# Editing an antibody Fv against phosphocarrier protein HPr

Target, phosphocarrier protein HPr from Pseudomonadota: MNKHKASVLMRHEVGLHARPSVKLTKLAKAFESKIDLGLSPDGPWVDAKSIVKVMATKAPKDSTIYFRAEGKDAKAALDALVMLVDGDFQDGP

Starting Fv, with heavy (HC) and light (LC) chains each numbered sequentially: VH: QVQLVQSGAEVKKPGSSVKVSCKASGYNFTSYTLHWVRQAPGQGLEWMGIIYTRGGVQYYNQRFKGRVTITADESTSTAYMELSSLRSEDTAVYYCARFYMKDRYLEYWGQGTLVTVSS VL: DIVMTQTPLSLSVTPGQPASISCRSSQSLVGYKGNTYLHWYLQKPGQSPQLLIYKGSNRASGVPDRFSGSGSGTDFTLKISRVEAEDVGVYYCMQSLQLRLTFGQGTKLEIK

Modelled complex:
Amino acid sequence: MNKHKASVLMRHEVGLHARPSVKLTKLAKAFESKIDLGLSPDGPWVDAKSIVKVMATKAPKDSTIYFRAEGKDAKAALDALVMLVDGDFQDGP
Amino acid sequence: QVQLVQSGAEVKKPGSSVKVSCKASGYNFTSYTLHWVRQAPGQGLEWMGIIYTRGGVQYYNQRFKGRVTITADESTSTAYMELSSLRSEDTAVYYCARFYMKDRYLEYWGQGTLVTVSS
Amino acid sequence: DIVMTQTPLSLSVTPGQPASISCRSSQSLVGYKGNTYLHWYLQKPGQSPQLLIYKGSNRASGVPDRFSGSGSGTDFTLKISRVEAEDVGVYYCMQSLQLRLTFGQGTKLEIK
């Protein structure tokens, strides 16, 4: 119930610019758990619920996005975020 | 046992709205997302949208041009789908279904709600 | 949207004979970790859809072993080794690589 980690390949052509970052942070905010995002397995980490910090990672196409989360809904949160990235942020306009 | 029980059939006039309910039981309502899928007579399945029942975040199929609203009431373990500005083309059976996020499939389905739109 | 195309749209099969249904997607359904997010459903007459095969080839609980799924990338096949009367209904493939789920048109299976 406590801590979970996940990773996913960034296939999105322009990486984590404003629009994908809005979609990612909107989804992350739906979950109670603390959620961090990084570009390496051991960080550094940023708050996945902060659009400013997520955009600042400048994660490019073909980079691996790492998530970690802690809380009772952490596994559900990470599964949802992986699906969003894996599907190239195609959740609607 | 997991169950999704939907509200009964409705007959509506064009231009009106319909709100279909989906009462969940047998599981922790906020631990799973719910999808809405419709099926016009003799036609295939069409995805309408999803609600993350924890937090109330929704995503919609834009084919409905903002006519769909999906909500959830945690206190009653009930999700709702409202479709406005009804047209005859909206005649369909409407399903709610529980999504298994790990393997990403629709696991349990409601019994369906027939909505008939006719003048 | 990922377009899912099923063929044939209908089948009429003598009991005991095999059946085969094709599903083709407009793009690969393979996720980052190599999972294939293609599923098969059966909708029996008057019923809600029910899961048959998940992630390309895994049978759902309670599904007889005469049902099998295969394929990769964009081309998928559902096979029934020996059709029985209870197999009548409409078969759908569905992709869940993207959150916006899409279904094939359906294949209606009837008994001759």

All structures and binding effects described here were computed, and none was measured.

## Round 1: LC Tyr32→Phe, Leu99→Ile

Once LC Tyr32→Phe and Leu99→Ile were adopted, the binder was predicted to bind more tightly, and it became the incumbent. In CDR-L1, Phe32 lost contact with target Ser7 but kept the packing on Val8 and Leu9 and the backbone hydrogen bond to Asp86. In CDR-L3, Ile99 added target Leu84 to Met83 and Asp91. Better nonpolar packing may explain the gain, though the two edits' shares were unresolved.

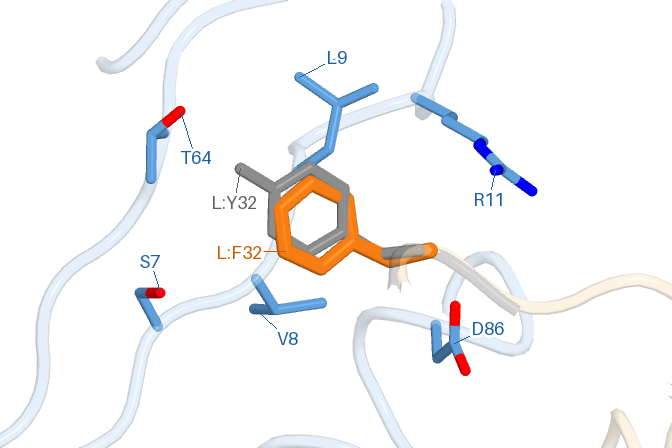
LC Tyr32→Phe, with the old side chain gray, the new one orange, and target residues including Val8, Leu9 and Asp86 blue. In every panel, a dashed line is a polar contact in that particular model; some don't hold up in repeat predictions, and the text doesn't count them.

## Round 2: HC Tyr52→Phe; LC Gln98→Gly

This round logged HC Tyr52→Phe and LC Gln98→Gly. Predicted affinity improved, and both were kept. In CDR-H2, Phe52 still lay against target Leu27 and Phe31 and also reached Ala80, a nonpolar patch that plausibly suited a ring without a hydroxyl. LC Gly98 only grazed target Gly87, where glutamine had packed. LC Arg100 shifted from target Gly92 to Gln90, while HC Met101 lost target Met83 and LC Ile99 lost target Asp91.

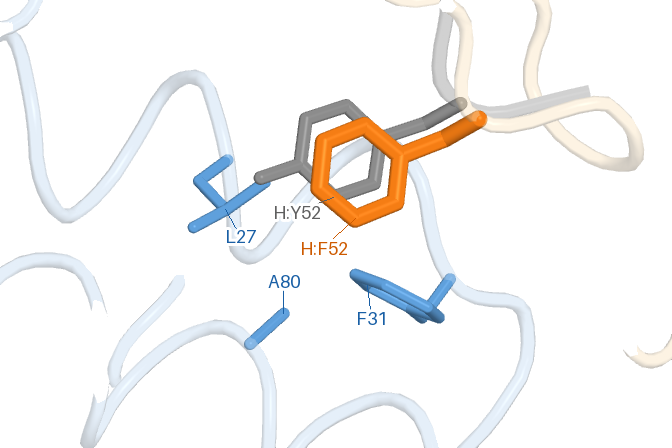
HC Tyr52→Phe beside target Leu27, Phe31 and Ala80.

## Round 3: HC Met101→Leu

Introducing HC Met101→Leu raised predicted affinity, and the edit was carried forward. The CDR-H3 methionine had touched target Asp79 and Ala80; leucine covered Ala76 and Met83 as well. LC Ile99 also regained target Asp91. Leucine's branched, less flexible side chain probably fitted this helix face better.

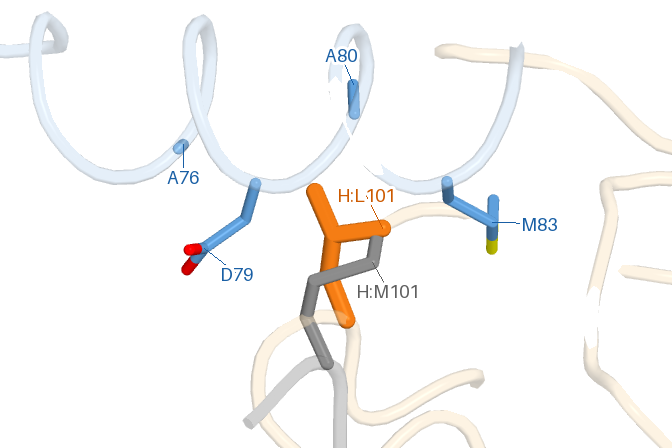
HC Met101→Leu with target Ala76, Asp79, Ala80 and Met83.

## Round 4: HC Ser31→Leu, Gly56→Asn, Val57→Leu

With HC Ser31→Leu, Gly56→Asn and Val57→Leu in place, modelled binding tightened, giving a new incumbent. In CDR-H1, Leu31 reached target Asp73, where serine had made no steady contact. HC Leu57 added target Leu27 to Lys26 and Ala30, while HC position 56 stayed unengaged. HC Gly55 gained a backbone-to-backbone hydrogen bond with target Ala30, and HC Arg104 gained packing on target Asp86. The longer leucines may have filled gaps, but no edit was isolated.

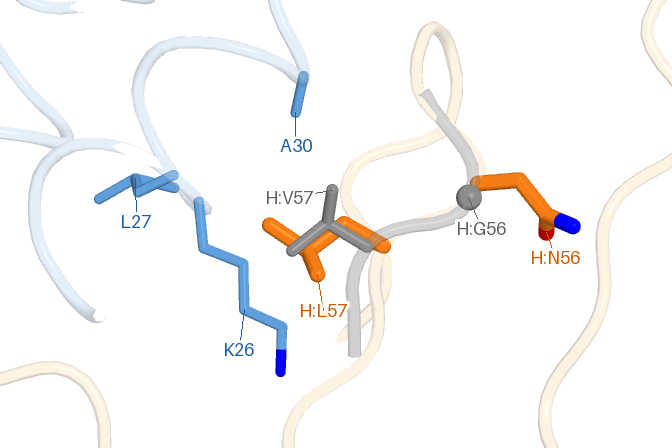
HC Val57→Leu and Gly56→Asn with target Lys26, Leu27 and Ala30.

## Round 5: HC Tyr59→Asp; LC Leu97→Asn

The edits logged were HC Tyr59→Asp and LC Leu97→Asn. Predicted affinity worsened sharply, and the incumbent stood. HC Tyr59 had packed against target Asp91, and LC Leu97 against target Asp86. The variant could not be placed reliably, so its contacts were unknown. Lost packing and repulsion between HC Asp59 and target Asp91 were plausible causes.

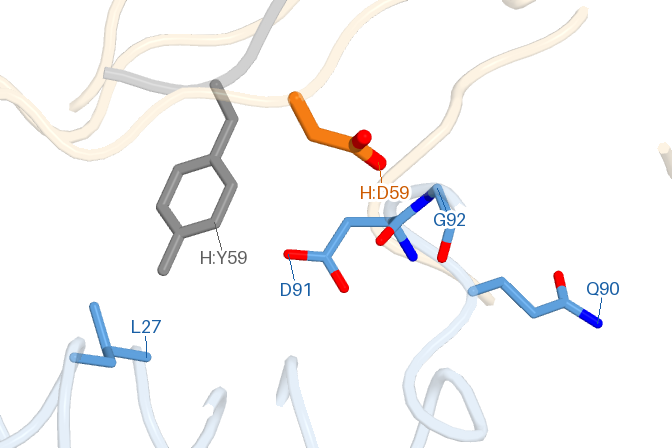
HC Tyr59→Asp with target Leu27, Gln90, Asp91 and Gly92.

## Round 6: LC Ser96→Arg, Leu97→Ile, Arg100→Lys

Introducing LC Ser96→Arg, Leu97→Ile and Arg100→Lys lowered predicted affinity, and none was kept. LC Arg96 rested on target Met83, which serine had only brushed, and LC Ile97 retained target Asp86. LC Lys100 kept target Asp91 but traded Gln90 for Gly92, hydrogen-bonding to its backbone. LC Ile99 picked up target Asp91. These contacts did not explain the decline.

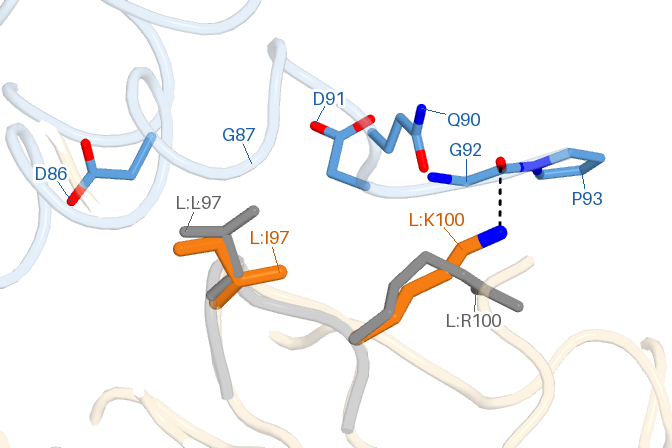
LC Arg100→Lys and Leu97→Ile with target Asp86, Gln90, Asp91 and Gly92.

## Round 7: HC Gly55→Ala, Leu101→Ile

Once HC Gly55→Ala and Leu101→Ile were made, the binder was predicted to bind far more loosely, so both were dropped. HC Ile101 touched the same target residues as leucine. HC Ala55 packed against target Ala30 but lost glycine's hydrogen bond to it. Glycine allows backbone angles that other residues resist, so loop strain was a possible cause, although isoleucine's different shape could also have mattered.

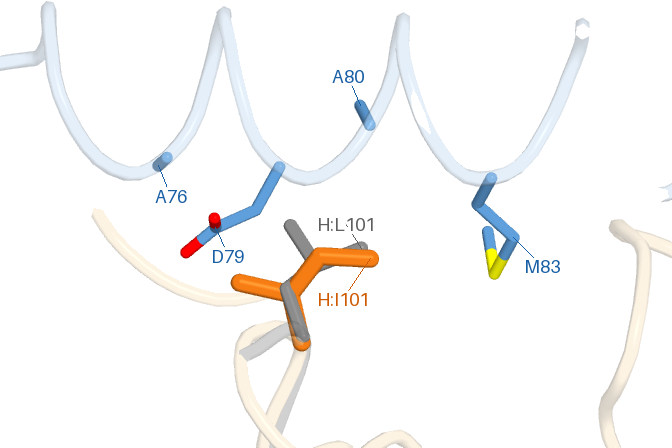
HC Leu101→Ile beside target Ala76, Asp79, Ala80 and Met83.

## Round 8: HC Arg104→Lys; LC Val30→Ile

This round logged HC Arg104→Lys and LC Val30→Ile. Computed affinity worsened greatly, leaving the incumbent in place. In CDR-H3, Arg104 had packed on target Met83 and formed a salt bridge with Asp86, while the LC Val30 backbone had hydrogen-bonded to target Arg11. No dependable arrangement emerged for the variant. Lysine kept the charge but may have been a poor substitute for arginine's broad, flat guanidinium group.

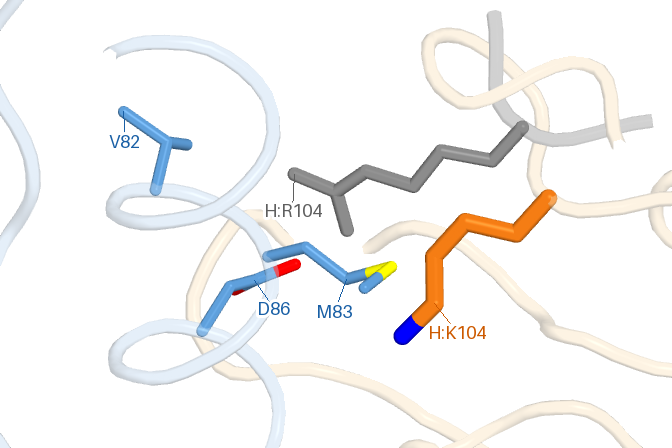
HC Arg104→Lys with target Val82, Met83 and Asp86.

## Round 9: HC Asn28→Thr

Introducing HC Asn28→Thr kept predicted affinity about the same, and the edit was not retained. Neither residue at this CDR-H1 position made steady contact with HPr, which probably explained the indifference.

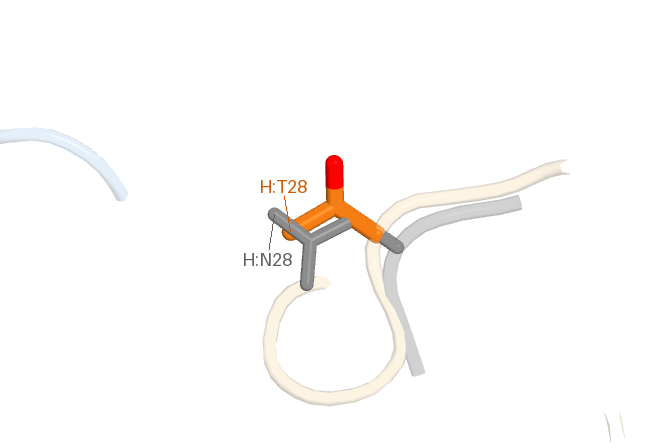
HC Asn28→Thr, with no target residue near enough to draw.

## Round 10: HC Arg54→Tyr, Leu101→Phe; LC Phe32→Leu, Gly98→Trp

With HC Arg54→Tyr and Leu101→Phe plus LC Phe32→Leu and Gly98→Trp, modelled binding was much looser, and the set was discarded. HC Tyr54 replaced the salt bridge to target Glu32 with a hydrogen bond and added Phe31, Lys72 and Asp73. HC Phe101 lost target Ala76. LC Leu32 gave up target Ser7, Val8 and Thr64 while gaining Arg11, and LC Trp98 engaged target Gly87 and Gln90. LC Lys33 lost its hydrogen bond to target Ser7, and LC Arg100 lost target Gln90. Three new aromatic side chains may have disturbed the fit despite adding contacts.

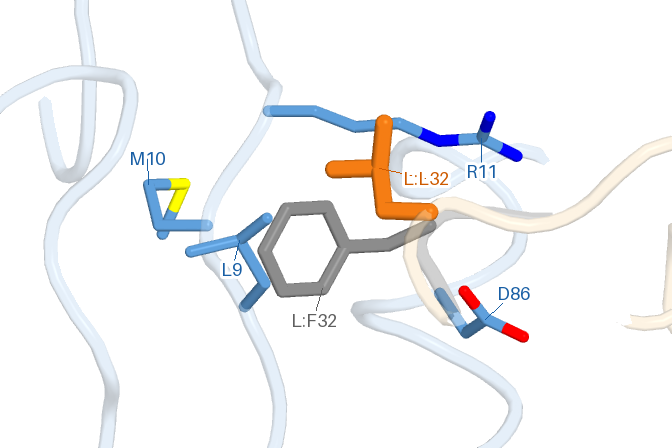
LC Phe32→Leu near target Leu9, Met10, Arg11 and Asp86, with the old binder laid onto the new pose.

## Round 11: LC Val30→Leu, Arg100→Leu

The edits logged were LC Val30→Leu and Arg100→Leu. Predicted affinity was roughly maintained, and the incumbent stayed. LC Leu30 preserved the hydrogen bond to target Arg11, which used the binder's backbone. LC Leu100 lay against target Gln90 and Asp91 as arginine had, suggesting that positive charge was unnecessary there.

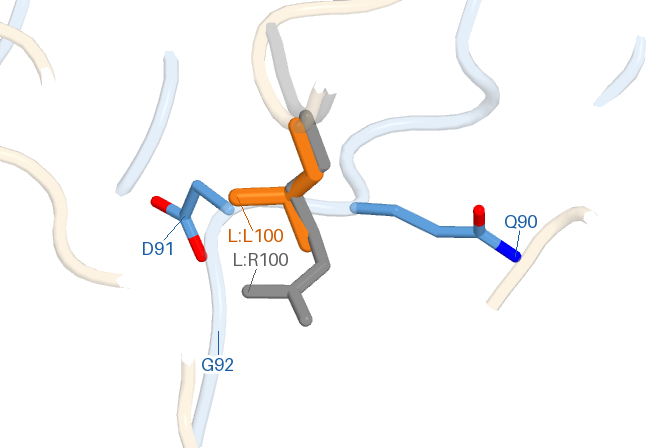
LC Arg100→Leu beside target Gln90, Asp91 and Gly92.

## Round 12: LC Phe32→Tyr, Gly98→Leu

Introducing LC Phe32→Tyr and Gly98→Leu left expected affinity about level, and neither was kept. LC Tyr32 lost only target Thr64, while LC Leu98 settled against target Gly87 and Gln90. LC Ile99 and Arg100 gained hydrogen bonds to target Asp91 and Gln90, respectively. However, HC Phe52, HC Leu101 and LC Ile99 lost target Ala80, Met83 and Leu84, in that order. Gains on HPr's tail may have offset losses on its helix.

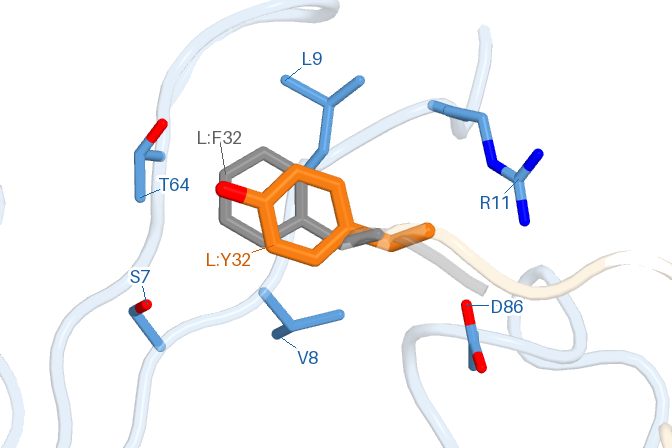
LC Phe32→Tyr with target Ser7, Val8, Leu9, Thr64 and Asp86.

## Round 13: HC Leu57→Asp, Arg104→Glu; LC Val30→Tyr

Once HC Leu57→Asp, HC Arg104→Glu and LC Val30→Tyr were made, predicted binding was far weaker, and the incumbent remained. The variant's position on HPr was uncertain. HC Glu104 could have repelled target Asp86, the former salt-bridge partner, and HC Asp57 put charge where leucine had covered target Leu27 and Ala30. The effect of the bulkier LC Tyr30 could not be separated.

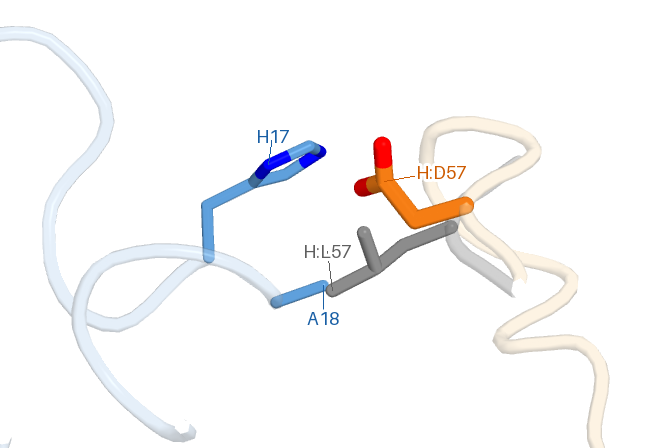
HC Leu57→Asp with target His17 and Ala18, the old binder overlaid on the new pose.

## Round 14: HC Gly55→Ile, Leu57→Asp, Phe99→Tyr; LC Phe32→Tyr

This round logged HC Gly55→Ile, Leu57→Asp and Phe99→Tyr with LC Phe32→Tyr. Predicted affinity worsened steeply, and all were dropped. HC Ile55 touched target Ala30 without the backbone hydrogen bond, and HC Asp57 scarcely reached leucine's former patch. HC Tyr99 retained target Met83, while LC Tyr32 traded target Ser7, Leu9 and Thr64 for Val82. HC Leu31, HC Phe52 and LC Lys33 also lost contacts. Since LC Tyr32 had been tolerated in round 12, the CDR-H2 edits seemed likelier causes.

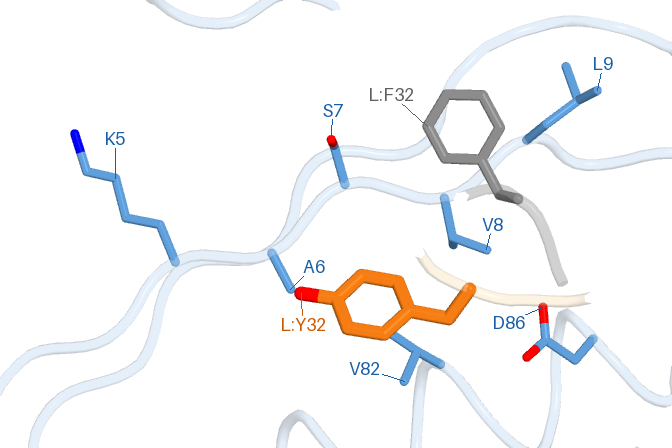
LC Phe32→Tyr with target Ser7, Val8, Leu9, Val82 and Asp86.

## Round 15: HC Arg54→His, Tyr100→Asp; LC Arg100→Leu

Introducing HC Arg54→His, HC Tyr100→Asp and LC Arg100→Leu kept computed affinity about the same, so the incumbent stood. HC His54 lost the salt bridge to target Glu32 but packed on both Glu32 and Phe31, perhaps an even trade. HC position 100 had no steady contact before or after. LC Leu100 retained target Gln90 and Asp91, and HC Leu101 lost target Met83.

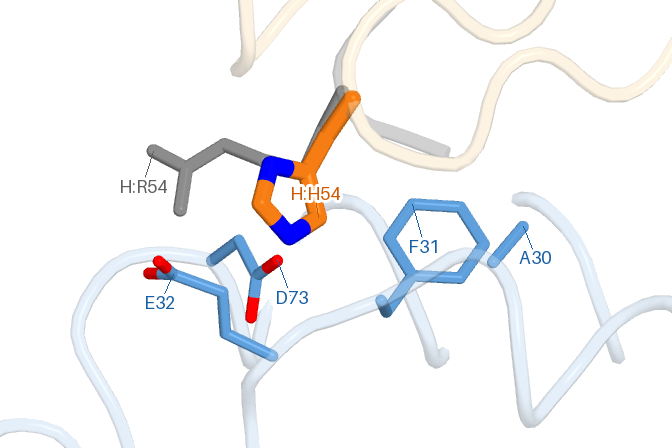
HC Arg54→His beside target Ala30, Phe31, Glu32 and Asp73.

## Round 16: HC Thr33→Ala, Arg54→His, Gln58→Ala; LC Arg100→Leu

With HC Thr33→Ala, Arg54→His and Gln58→Ala plus LC Arg100→Leu, the binder was predicted to bind more tightly, and all were kept. HC His54 and LC Leu100 repeated their round 15 contacts, while HC positions 33 and 58 had no steady target contact before or after. HC Leu101 lost target Met83, and LC Lys33 lost its hydrogen bond to target Ser7. The contacts did not explain the gain. The alanines may have helped the loops settle, or HC Tyr100→Asp may have masked a benefit in round 15.

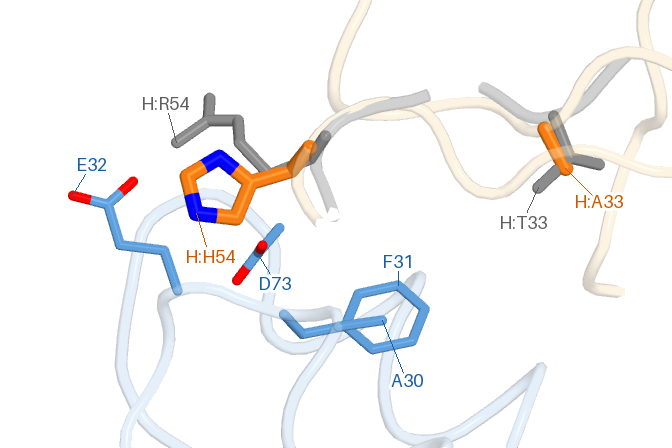
HC Arg54→His and Thr33→Ala with target Ala30, Phe31, Glu32 and Asp73.

## The accumulated edits

The round 16 design was the best overall, combining that round's edits with those of rounds 1 to 4. It was predicted to bind far better than the starting Fv, with a confidently modelled interface.

Final design: VH: QVQLVQSGAEVKKPGSSVKVSCKASGYNFTLYALHWVRQAPGQGLEWMGIIFTHGNLAYYNQRFKGRVTITADESTSTAYMELSSLRSEDTAVYYCARFYLKDRYLEYWGQGTLVTVSS VL: DIVMTQTPLSLSVTPGQPASISCRSSQSLVGFKGNTYLHWYLQKPGQSPQLLIYKGSNRASGVPDRFSGSGSGTDFTLKISRVEAEDVGVYYCMQSLGILLTFGQGTKLEIK

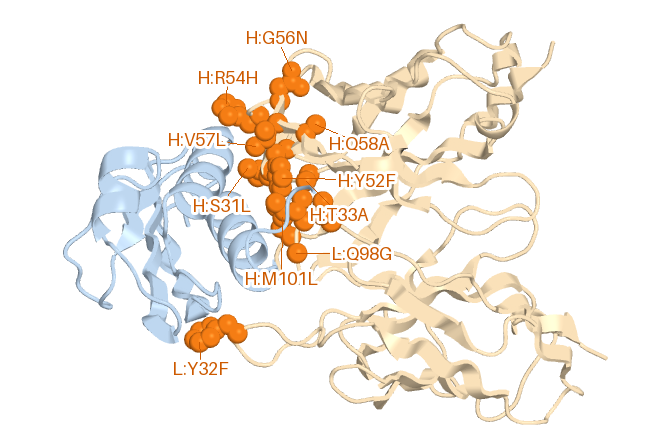
The whole final complex, with HPr pale blue, the binder pale orange and side chains that differ from the start as orange spheres.

## What the predictions favored

On HPr's helices, the predictions favored nonpolar side chains: HC Phe52 and Leu57 around target Leu27, HC Leu101 on target Ala76 and Ala80, HC Phe99 on target Met83, and LC Ile99 on target Leu84. Only HC Leu101 earned its place in isolation. LC Phe32 covered the target strand from Ser7 to Leu9, while HC Leu31, HC Tyr59 and LC Leu97 packed against target Asp73, Asp91 and Asp86, respectively.

The favored polar anchors were the HC Arg104 salt bridge to target Asp86 and backbone hydrogen bonds from HC Gly55, LC Val30 and LC Phe32 to target Ala30, Arg11 and Asp86. Arginine appeared dispensable at HC 54 and LC 100, where histidine and leucine served.

The predictions argued against acidic residues at HC 57 or 59, replacing HC Gly55 or Arg104, and adding several bulky rings at once, although each warning came from combined edits.